A loop tryptophan, its broad indole ring available for packing, was the most distinctive residue of the chosen site on a nitroreductase family deazaflavin-dependent oxidoreductase from Actinomycetota. An 85-residue minibinder was modified against this target, each trial being compared with the working design, the best up to that point. All structures and outcomes were computed from modelled interfaces rather than measured.

Target sequence: MHQSGVSGDGAAWPAEALDAPFAYLTTTGRVSGRPHRIEIWFALDGQRVFLMSGGRDRSDWVKNLMVTPEATVEIAGVRRSGRAVVVGTESPDDALARRLLVSKYQRRDELRDWGVRSLPVVIEVG

Starting binder: MRASRRARRRVVARARRRLRRRAAETESPGDVPRVLADFRKRADRVAAGRDPEFAFAIFLQEGGGNPDEETRRYLRELIRELARQ

Predicted complex (target, then binder):
């Protein structure tokens, strides 16, 4: 699904965001309090931004979000603030995250293990 | 052959030093041993027979690291070098 995006809060992400190769996630450092900006794979479901951590809850960005769930996501030059939710295994969003991320990035069969073992996180923007 | 191996060793060493330094400077210094434990073998496996940019993307997502732009540059150089095998 795509929709023409325009500047302004509350609008859908711009059409270019759907197929953008990366998001830029800024988290708050849990020790330092400083911003940490990383490049990361993502998939959109409407305005929601799905991420997955191959390092699961041992990744620095996940640990930061578990302390301070507020984050900024930049996709295709558009920045939006949101709140992170670690997706539980019982949530329908667990299967959705895996399907969206693997279908977007997989070449052949190369993400099967990553797609099964990673920890999904959703950023609910706006 | 010999020059190529020496150049490769330098690229690997630079990437490993940068990754160690970055991990020690971030919020997760406790992750350094895990990040480095299978670093070279994982890099070789990911790079083999793949487009270098896709291999690099897999490497980052599987490793769970938080590379800044400079660290990404060193790691990309590593993956590109290993993909040339």

At the outset, a binder loop carrying Glu27 and Ser28 met target residues 29–32, His36 and Asp60. The binder's third helix lay against target Trp41, Leu111 and Trp114, and its fourth helix reached target Glu39.

The first trial, S28H with I58M, was expected to hurt binding. Binder Ser28 had hydrogen-bonded to target Arg30 and Asp60, while Ile58, on the third helix, had rested on target Leu111. An imidazole may have been too bulky for the serine's place, but the variant could not be positioned reliably enough to tell.

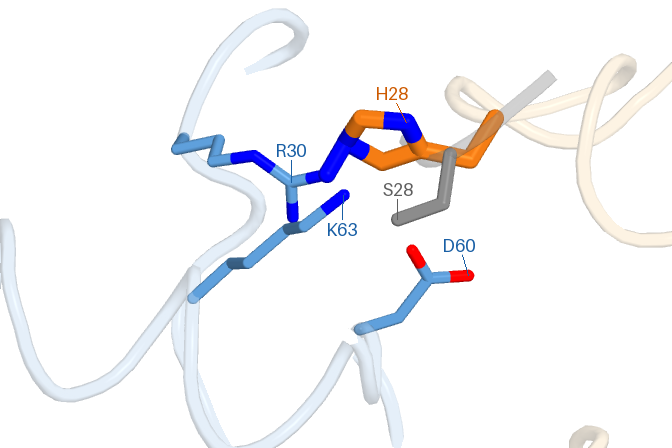
S28H near target Arg30, Asp60 and Lys63, with the old side chain gray, the new one orange and target residues blue. Only one of the repeated predictions is pictured each time, with dashes for its possible hydrogen bonds; only those that persist from model to model count as bonds in the text.

Combining E27G, G30E and F54D was expected to hurt greatly. Binder Glu27 had hydrogen-bonded to the target backbone at residues 30–32 and to the Ser32 and His36 side chains, and binder Phe54 had covered target residues 105–107 and Glu110. Binder Gly30 had lacked a lasting partner. No dependable pose emerged, plausibly because a polar anchor and an aromatic surface disappeared together.

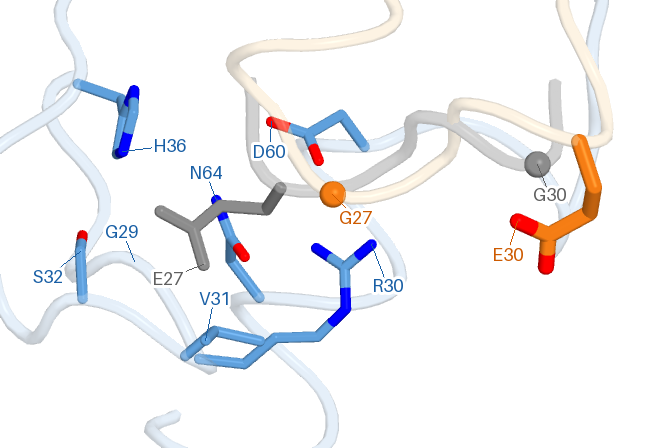
E27G and G30E overlaid on the earlier pose, near target Arg30, Ser32 and His36.

R50N with Q61F was also predicted to do substantial harm. The binder's loop residue Arg50 had formed a salt bridge with target Glu110, and its helical Gln61 had lain against target Trp41 and Trp114. Asparagine lacks the charge and phenylalanine the flexible polar arm, but with the new placement uncertain, neither swap could be singled out.

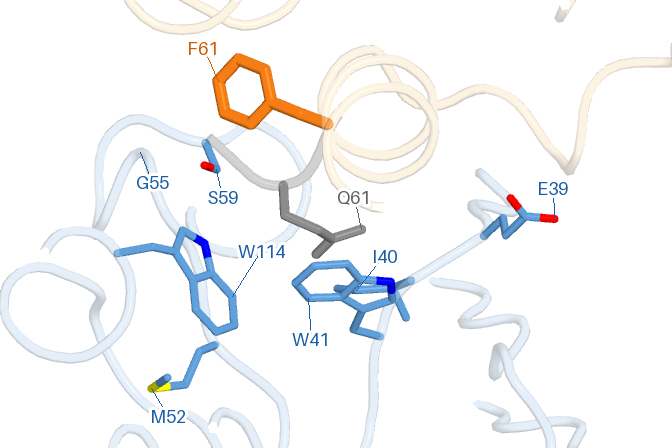
Q61F overlaid on the earlier pose, near target Trp41 and Trp114.

The fourth trial paired E27K with S28R and was expected to hurt severely. Although the resulting complex was poorly defined, the chemistry suggested a cause: lysine cannot accept the hydrogen bonds that a carboxylate takes from backbone amides, and both swaps would bring positive charge toward target Arg30.

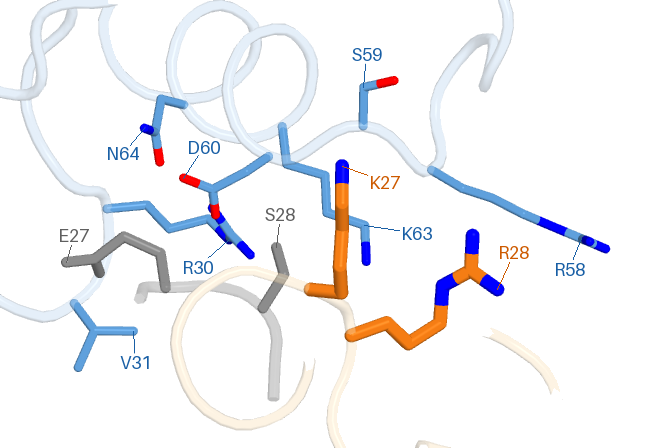
E27K and S28R overlaid on the earlier pose, near target Arg30, Asp60 and Lys63.

At the same positions, E27Y and S28N were expected to hurt badly too. No trustworthy arrangement was found. Since both replacements were neutral, added positive charge could not be the only way to upset this loop; losing the glutamate's hydrogen-bond network was an explanation that fitted both trials.

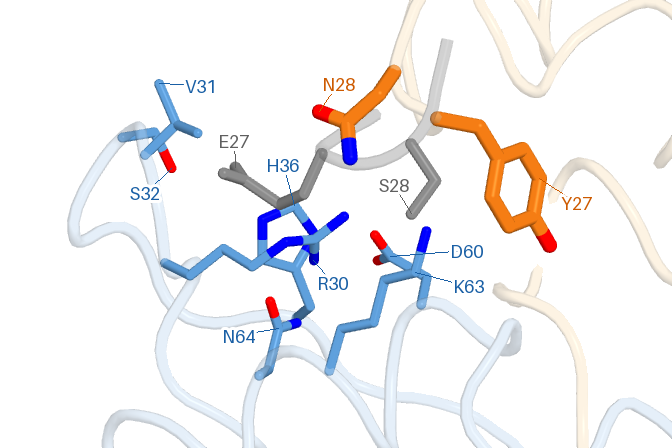
E27Y and S28N overlaid on the earlier pose, near target Arg30, His36 and Asp60.

Together, F54Y, E62I and N66D were expected to hurt. Binder Phe54 had packed beside target Arg107. In the loop after the third helix, Glu62 had only grazed target Gly54 and Trp114, whereas Asn66 had touched target Ile38 and hydrogen-bonded to Asp60. The variant's contacts were unresolved, though an aspartate facing target Asp60 might have been repelled.

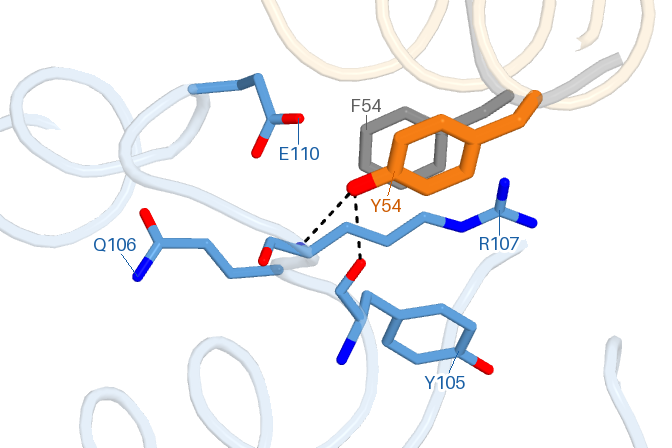
F54Y beside target Tyr105, Gln106, Arg107 and Glu110.

For E27K, D31E and R50Y, the expected harm was large. Besides reversing the charge at binder position 27, the swaps lengthened the second-helix acid that had paired with target Lys63 and removed the arginine that had paired with target Glu110. Any of these could have contributed, as the binder found no convincing position.

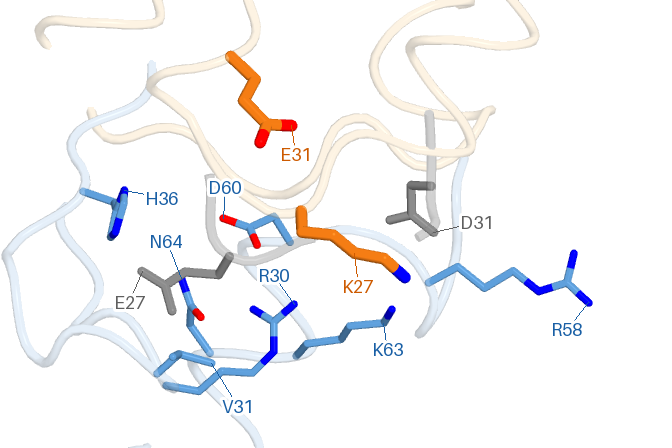
E27K and D31E overlaid on the earlier pose, near target Arg30, His36 and Lys63.

In the eighth trial, T26F and F54Y were expected to help greatly, and both entered the working design. Binder Tyr54 kept the packing on target Arg107 and Glu110, reached Trp41, and hydrogen-bonded to the backbones of Tyr105 and Arg107. In the binder loop, Thr26 had brushed target Asp60, while Phe26 had no consistent contact.

Elsewhere, binder Ala57 and Leu60 gained packing on target Phe22 and Glu39, respectively, although the Glu27 loop lost some hydrogen bonding and binder Asp31 approached the like-charged target Asp60. Adding a hydroxyl while keeping the ring seemed the likeliest benefit, but F54Y was never tested alone and had fared poorly in different company.

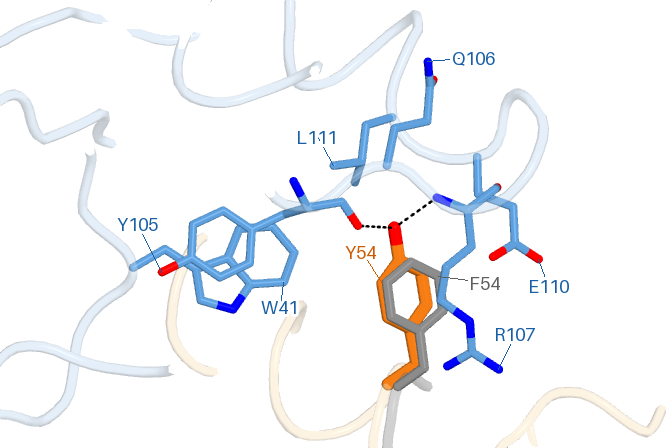
F54Y among target Trp41, Tyr105, Arg107 and Glu110.

On this background, I58F, G65A and N66D were expected to hurt considerably. Binder Phe58 extended the isoleucine's packing on target Trp41 and Leu111 to Trp114, and Ala65, like the glycine, skimmed target Asp60. Binder Asp66 gained hydrogen bonds, including to the target Trp61 backbone, but set its charge beside Asp60. Binder Arg50 also lost its salt bridge, and Tyr54 its bond to target Arg107. These costs apparently outweighed the added contacts.

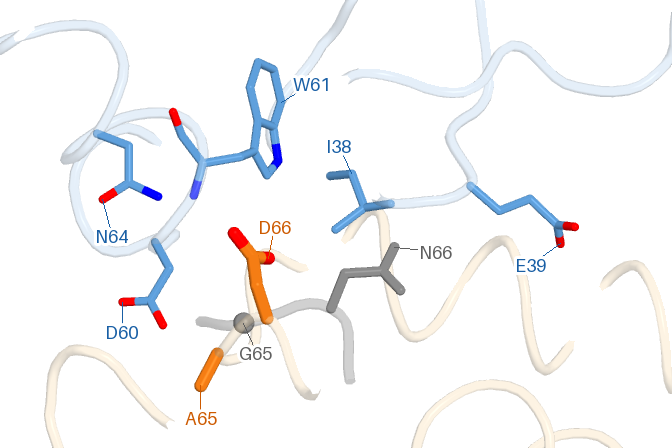
N66D and G65A near target Ile38, Asp60 and Trp61.

A large penalty was predicted for E27Y, E62F and G64A. Binder Tyr27 gave up the glutamate's network and merely grazed target Asp60. Binder Phe62 packed against target Leu111 and Trp114, replacing a salt bridge to Arg117, while Ala64 shifted its backbone bonding from target Asp60 to Ser59. New hydrophobic contact seemingly did not repay the lost polar interactions.

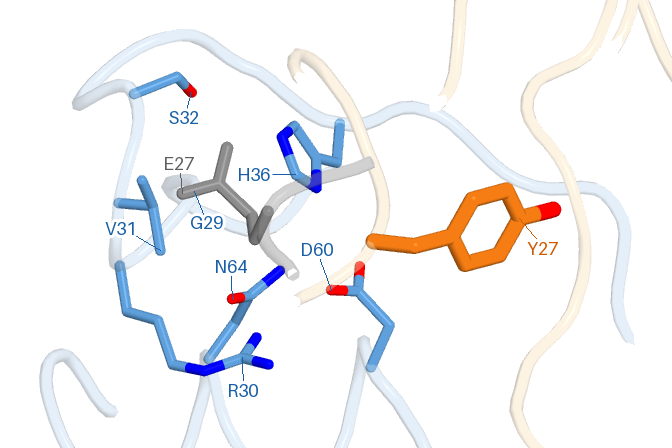
E27Y beside target Arg30, Val31, Ser32 and His36.

The eleventh trial repeated G65A and N66D alone, and the pair was still expected to hurt greatly. Binder Asp66 again bonded to the target Trp61 backbone while sitting near Asp60. The ninth trial's setback therefore did not require I58F. Repulsion between the acids was a reasonable cause, though losing the flexibility of binder Gly65 could also have mattered.

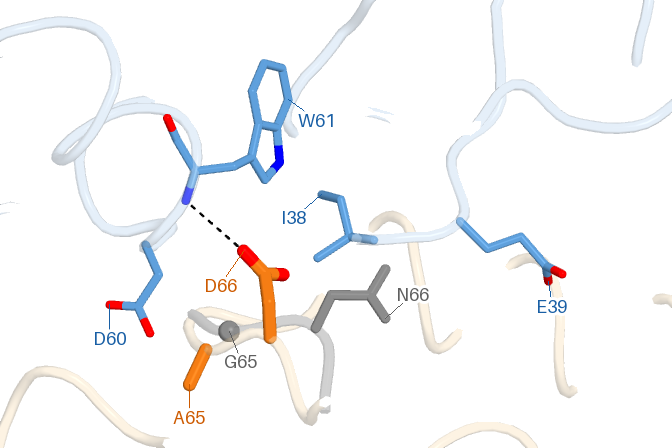
N66D and G65A with target Ile38, Glu39, Asp60 and Trp61.

E27Q, I58F and L60V were expected to weaken binding sharply. Glutamine keeps the length of binder Glu27 without its charge, and valine might not reach target Glu39 as binder Leu60 had. Because the complex could not be modelled with confidence, neither explanation could be separated from the larger ring at binder position 58.

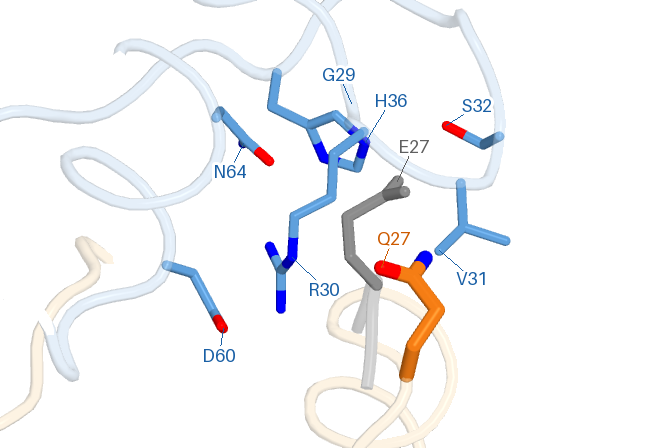
E27Q beside target Arg30, Val31, Ser32 and His36.

Next came E25V with G63A, which was expected to hurt markedly. On the binder's first helix, Val25 traded a salt bridge with target Arg34 for a glancing contact with His36. Binder Ala63 lost the glycine's backbone hydrogen bond to target Ser59, and Ala57 left target Phe22. The lost charge pair or a stiffer loop may have been responsible.

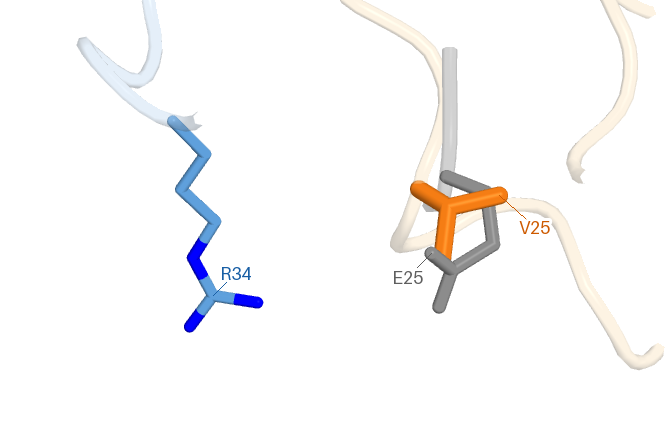
E25V beside target Arg34.

The prediction for S28W with D31P was likewise one of serious harm. Light contact at binder position 28 moved from target Arg30 to His36, and Pro31 removed the acid near target Asp60 without making a contact of its own. Binder Glu27 meanwhile lost its packing and hydrogen bond with target His36, suggesting that the indole or the proline had disturbed the loop.

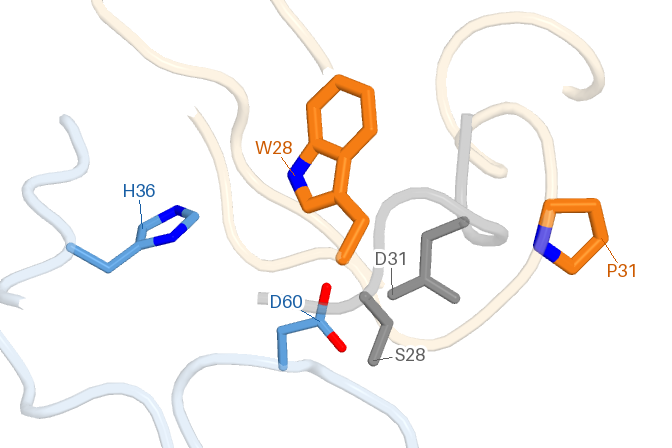
D31P and S28W near target His36 and Asp60, with the old binder overlaid on the new pose.

D31N, I58F and E69D were expected to help, and all three joined the working design. Binder Asn31 replaced the like-charge encounter with target Asp60 by a hydrogen bond, and binder Glu27 and Ser28 also gained bonds to that acid. Binder Phe58 added target Trp114 to its packing, while Asp69, on the fourth helix, formed a salt bridge with target Arg37 that the glutamate had lacked. As in the ninth trial, the binder's Arg50 salt bridge and its Tyr54 bond to target Arg107 were lost. Each swap had a plausible benefit, but none was isolated.

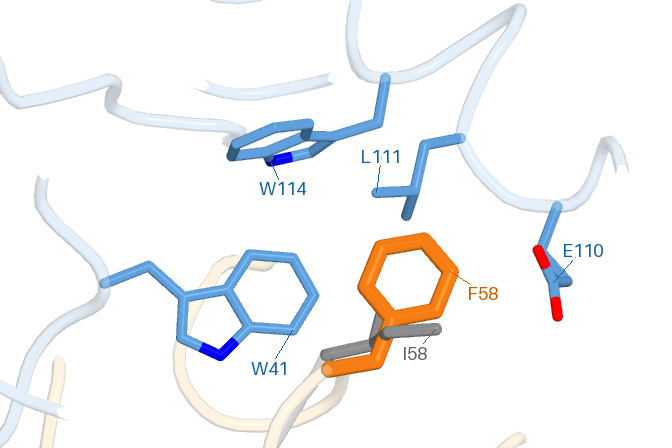
I58F among target Trp41, Glu110, Leu111 and Trp114.

Introducing E25L, F26V and S28V was expected to hurt heavily. Binder Glu25 and Phe26 had made only marginal contacts, but Ser28 had hydrogen-bonded to target Arg30 and Asp60. None of the aliphatic replacements engaged the target steadily, and the binder adopted a different pose, consistent with this patch needing polar partners.

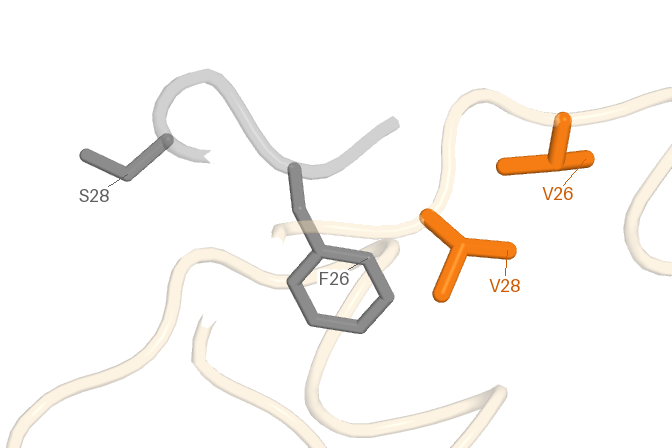
S28V and F26V, with the old binder overlaid on the new pose and no target residue near enough to draw.

V35I with A57G was expected to make little difference, and neither swap was kept. Binder position 35, on the second helix, had no lasting contact before or after. Gly57 loosened the alanine's packing on target Phe22 and Trp41, and Tyr54 left target Glu110. Perhaps in compensation, binder Arg50 recovered its salt bridge and Tyr54 its bond to target Arg107.

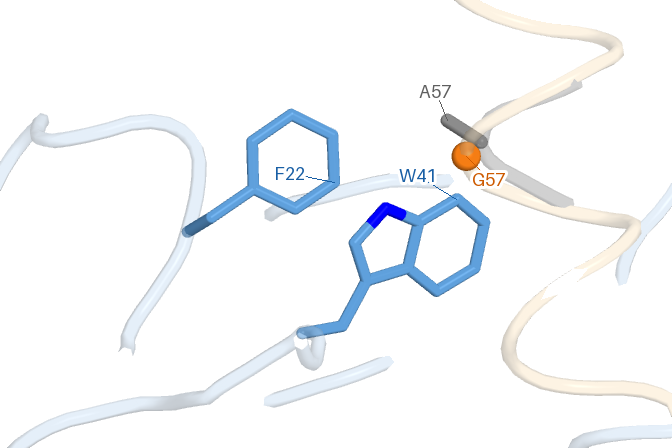
A57G beside target Phe22 and Trp41.

F26W, L60I and D68S were expected to hurt substantially. Binder Phe26 had skimmed target Asp60, Leu60 had leaned on target Glu39, and the loop residue Asp68 had hydrogen-bonded to target His36. Serine may have been too short to keep that bond, but without a reliable pose the cause remained open.

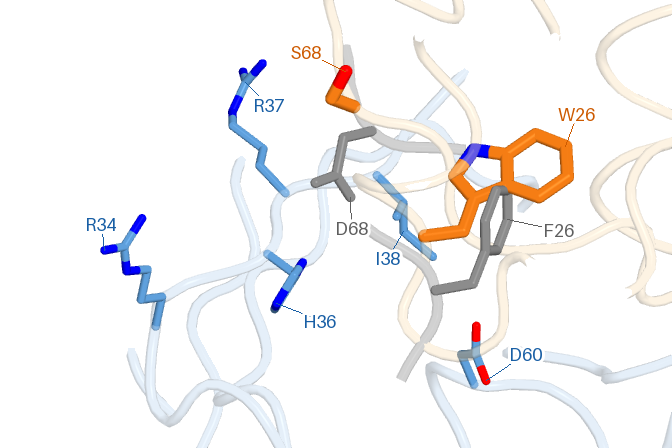
D68S and F26W near target Arg34, His36, Arg37 and Asp60.

The best design overall came from the fifteenth trial and carried T26F, D31N, F54Y, I58F and E69D. Its interface was modelled confidently, and it was predicted to bind far better than the starting binder.

Final binder: MRASRRARRRVVARARRRLRRRAAEFESPGNVPRVLADFRKRADRVAAGRDPEYAFAFFLQEGGGNPDDETRRYLRELIRELARQ

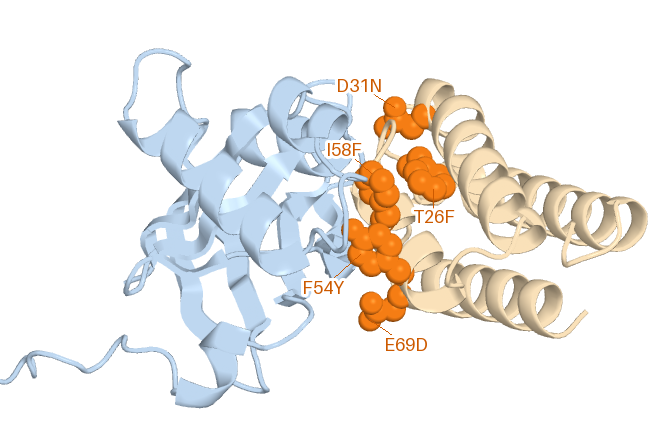
The final complex, with the target pale blue, the binder pale orange and side chains changed from the start as orange spheres.

Taken together, the predictions favored a polar loop working with an aromatic helix face. In the binder loop, Glu27 supplied a carboxylate for the target backbone at Val31 and Ser32 and for His36; every variant replacing it fared far worse, although always alongside other swaps. Small, neutral polar residues, binder Ser28 and Asn31, suited target Asp60. On the third helix, the preferred combination was a hydroxyl-bearing ring at 54 for the target Tyr105 backbone and phenylalanine at 58 for target Trp41, Leu111 and Trp114, with binder Leu60 and Gln61 retained. Around these, binder acids at 62 and 69 matched target Arg117 and Arg37, and binder Arg72 and Arg76 matched target Glu39.

The predictions disfavored combinations that placed bulky or hydrophobic residues at binder position 28, set an acid at 66 beside target Asp60, or replaced the binder's loop glycines at 63–65. Added packing was favored only in designs that also preserved the core of the polar network.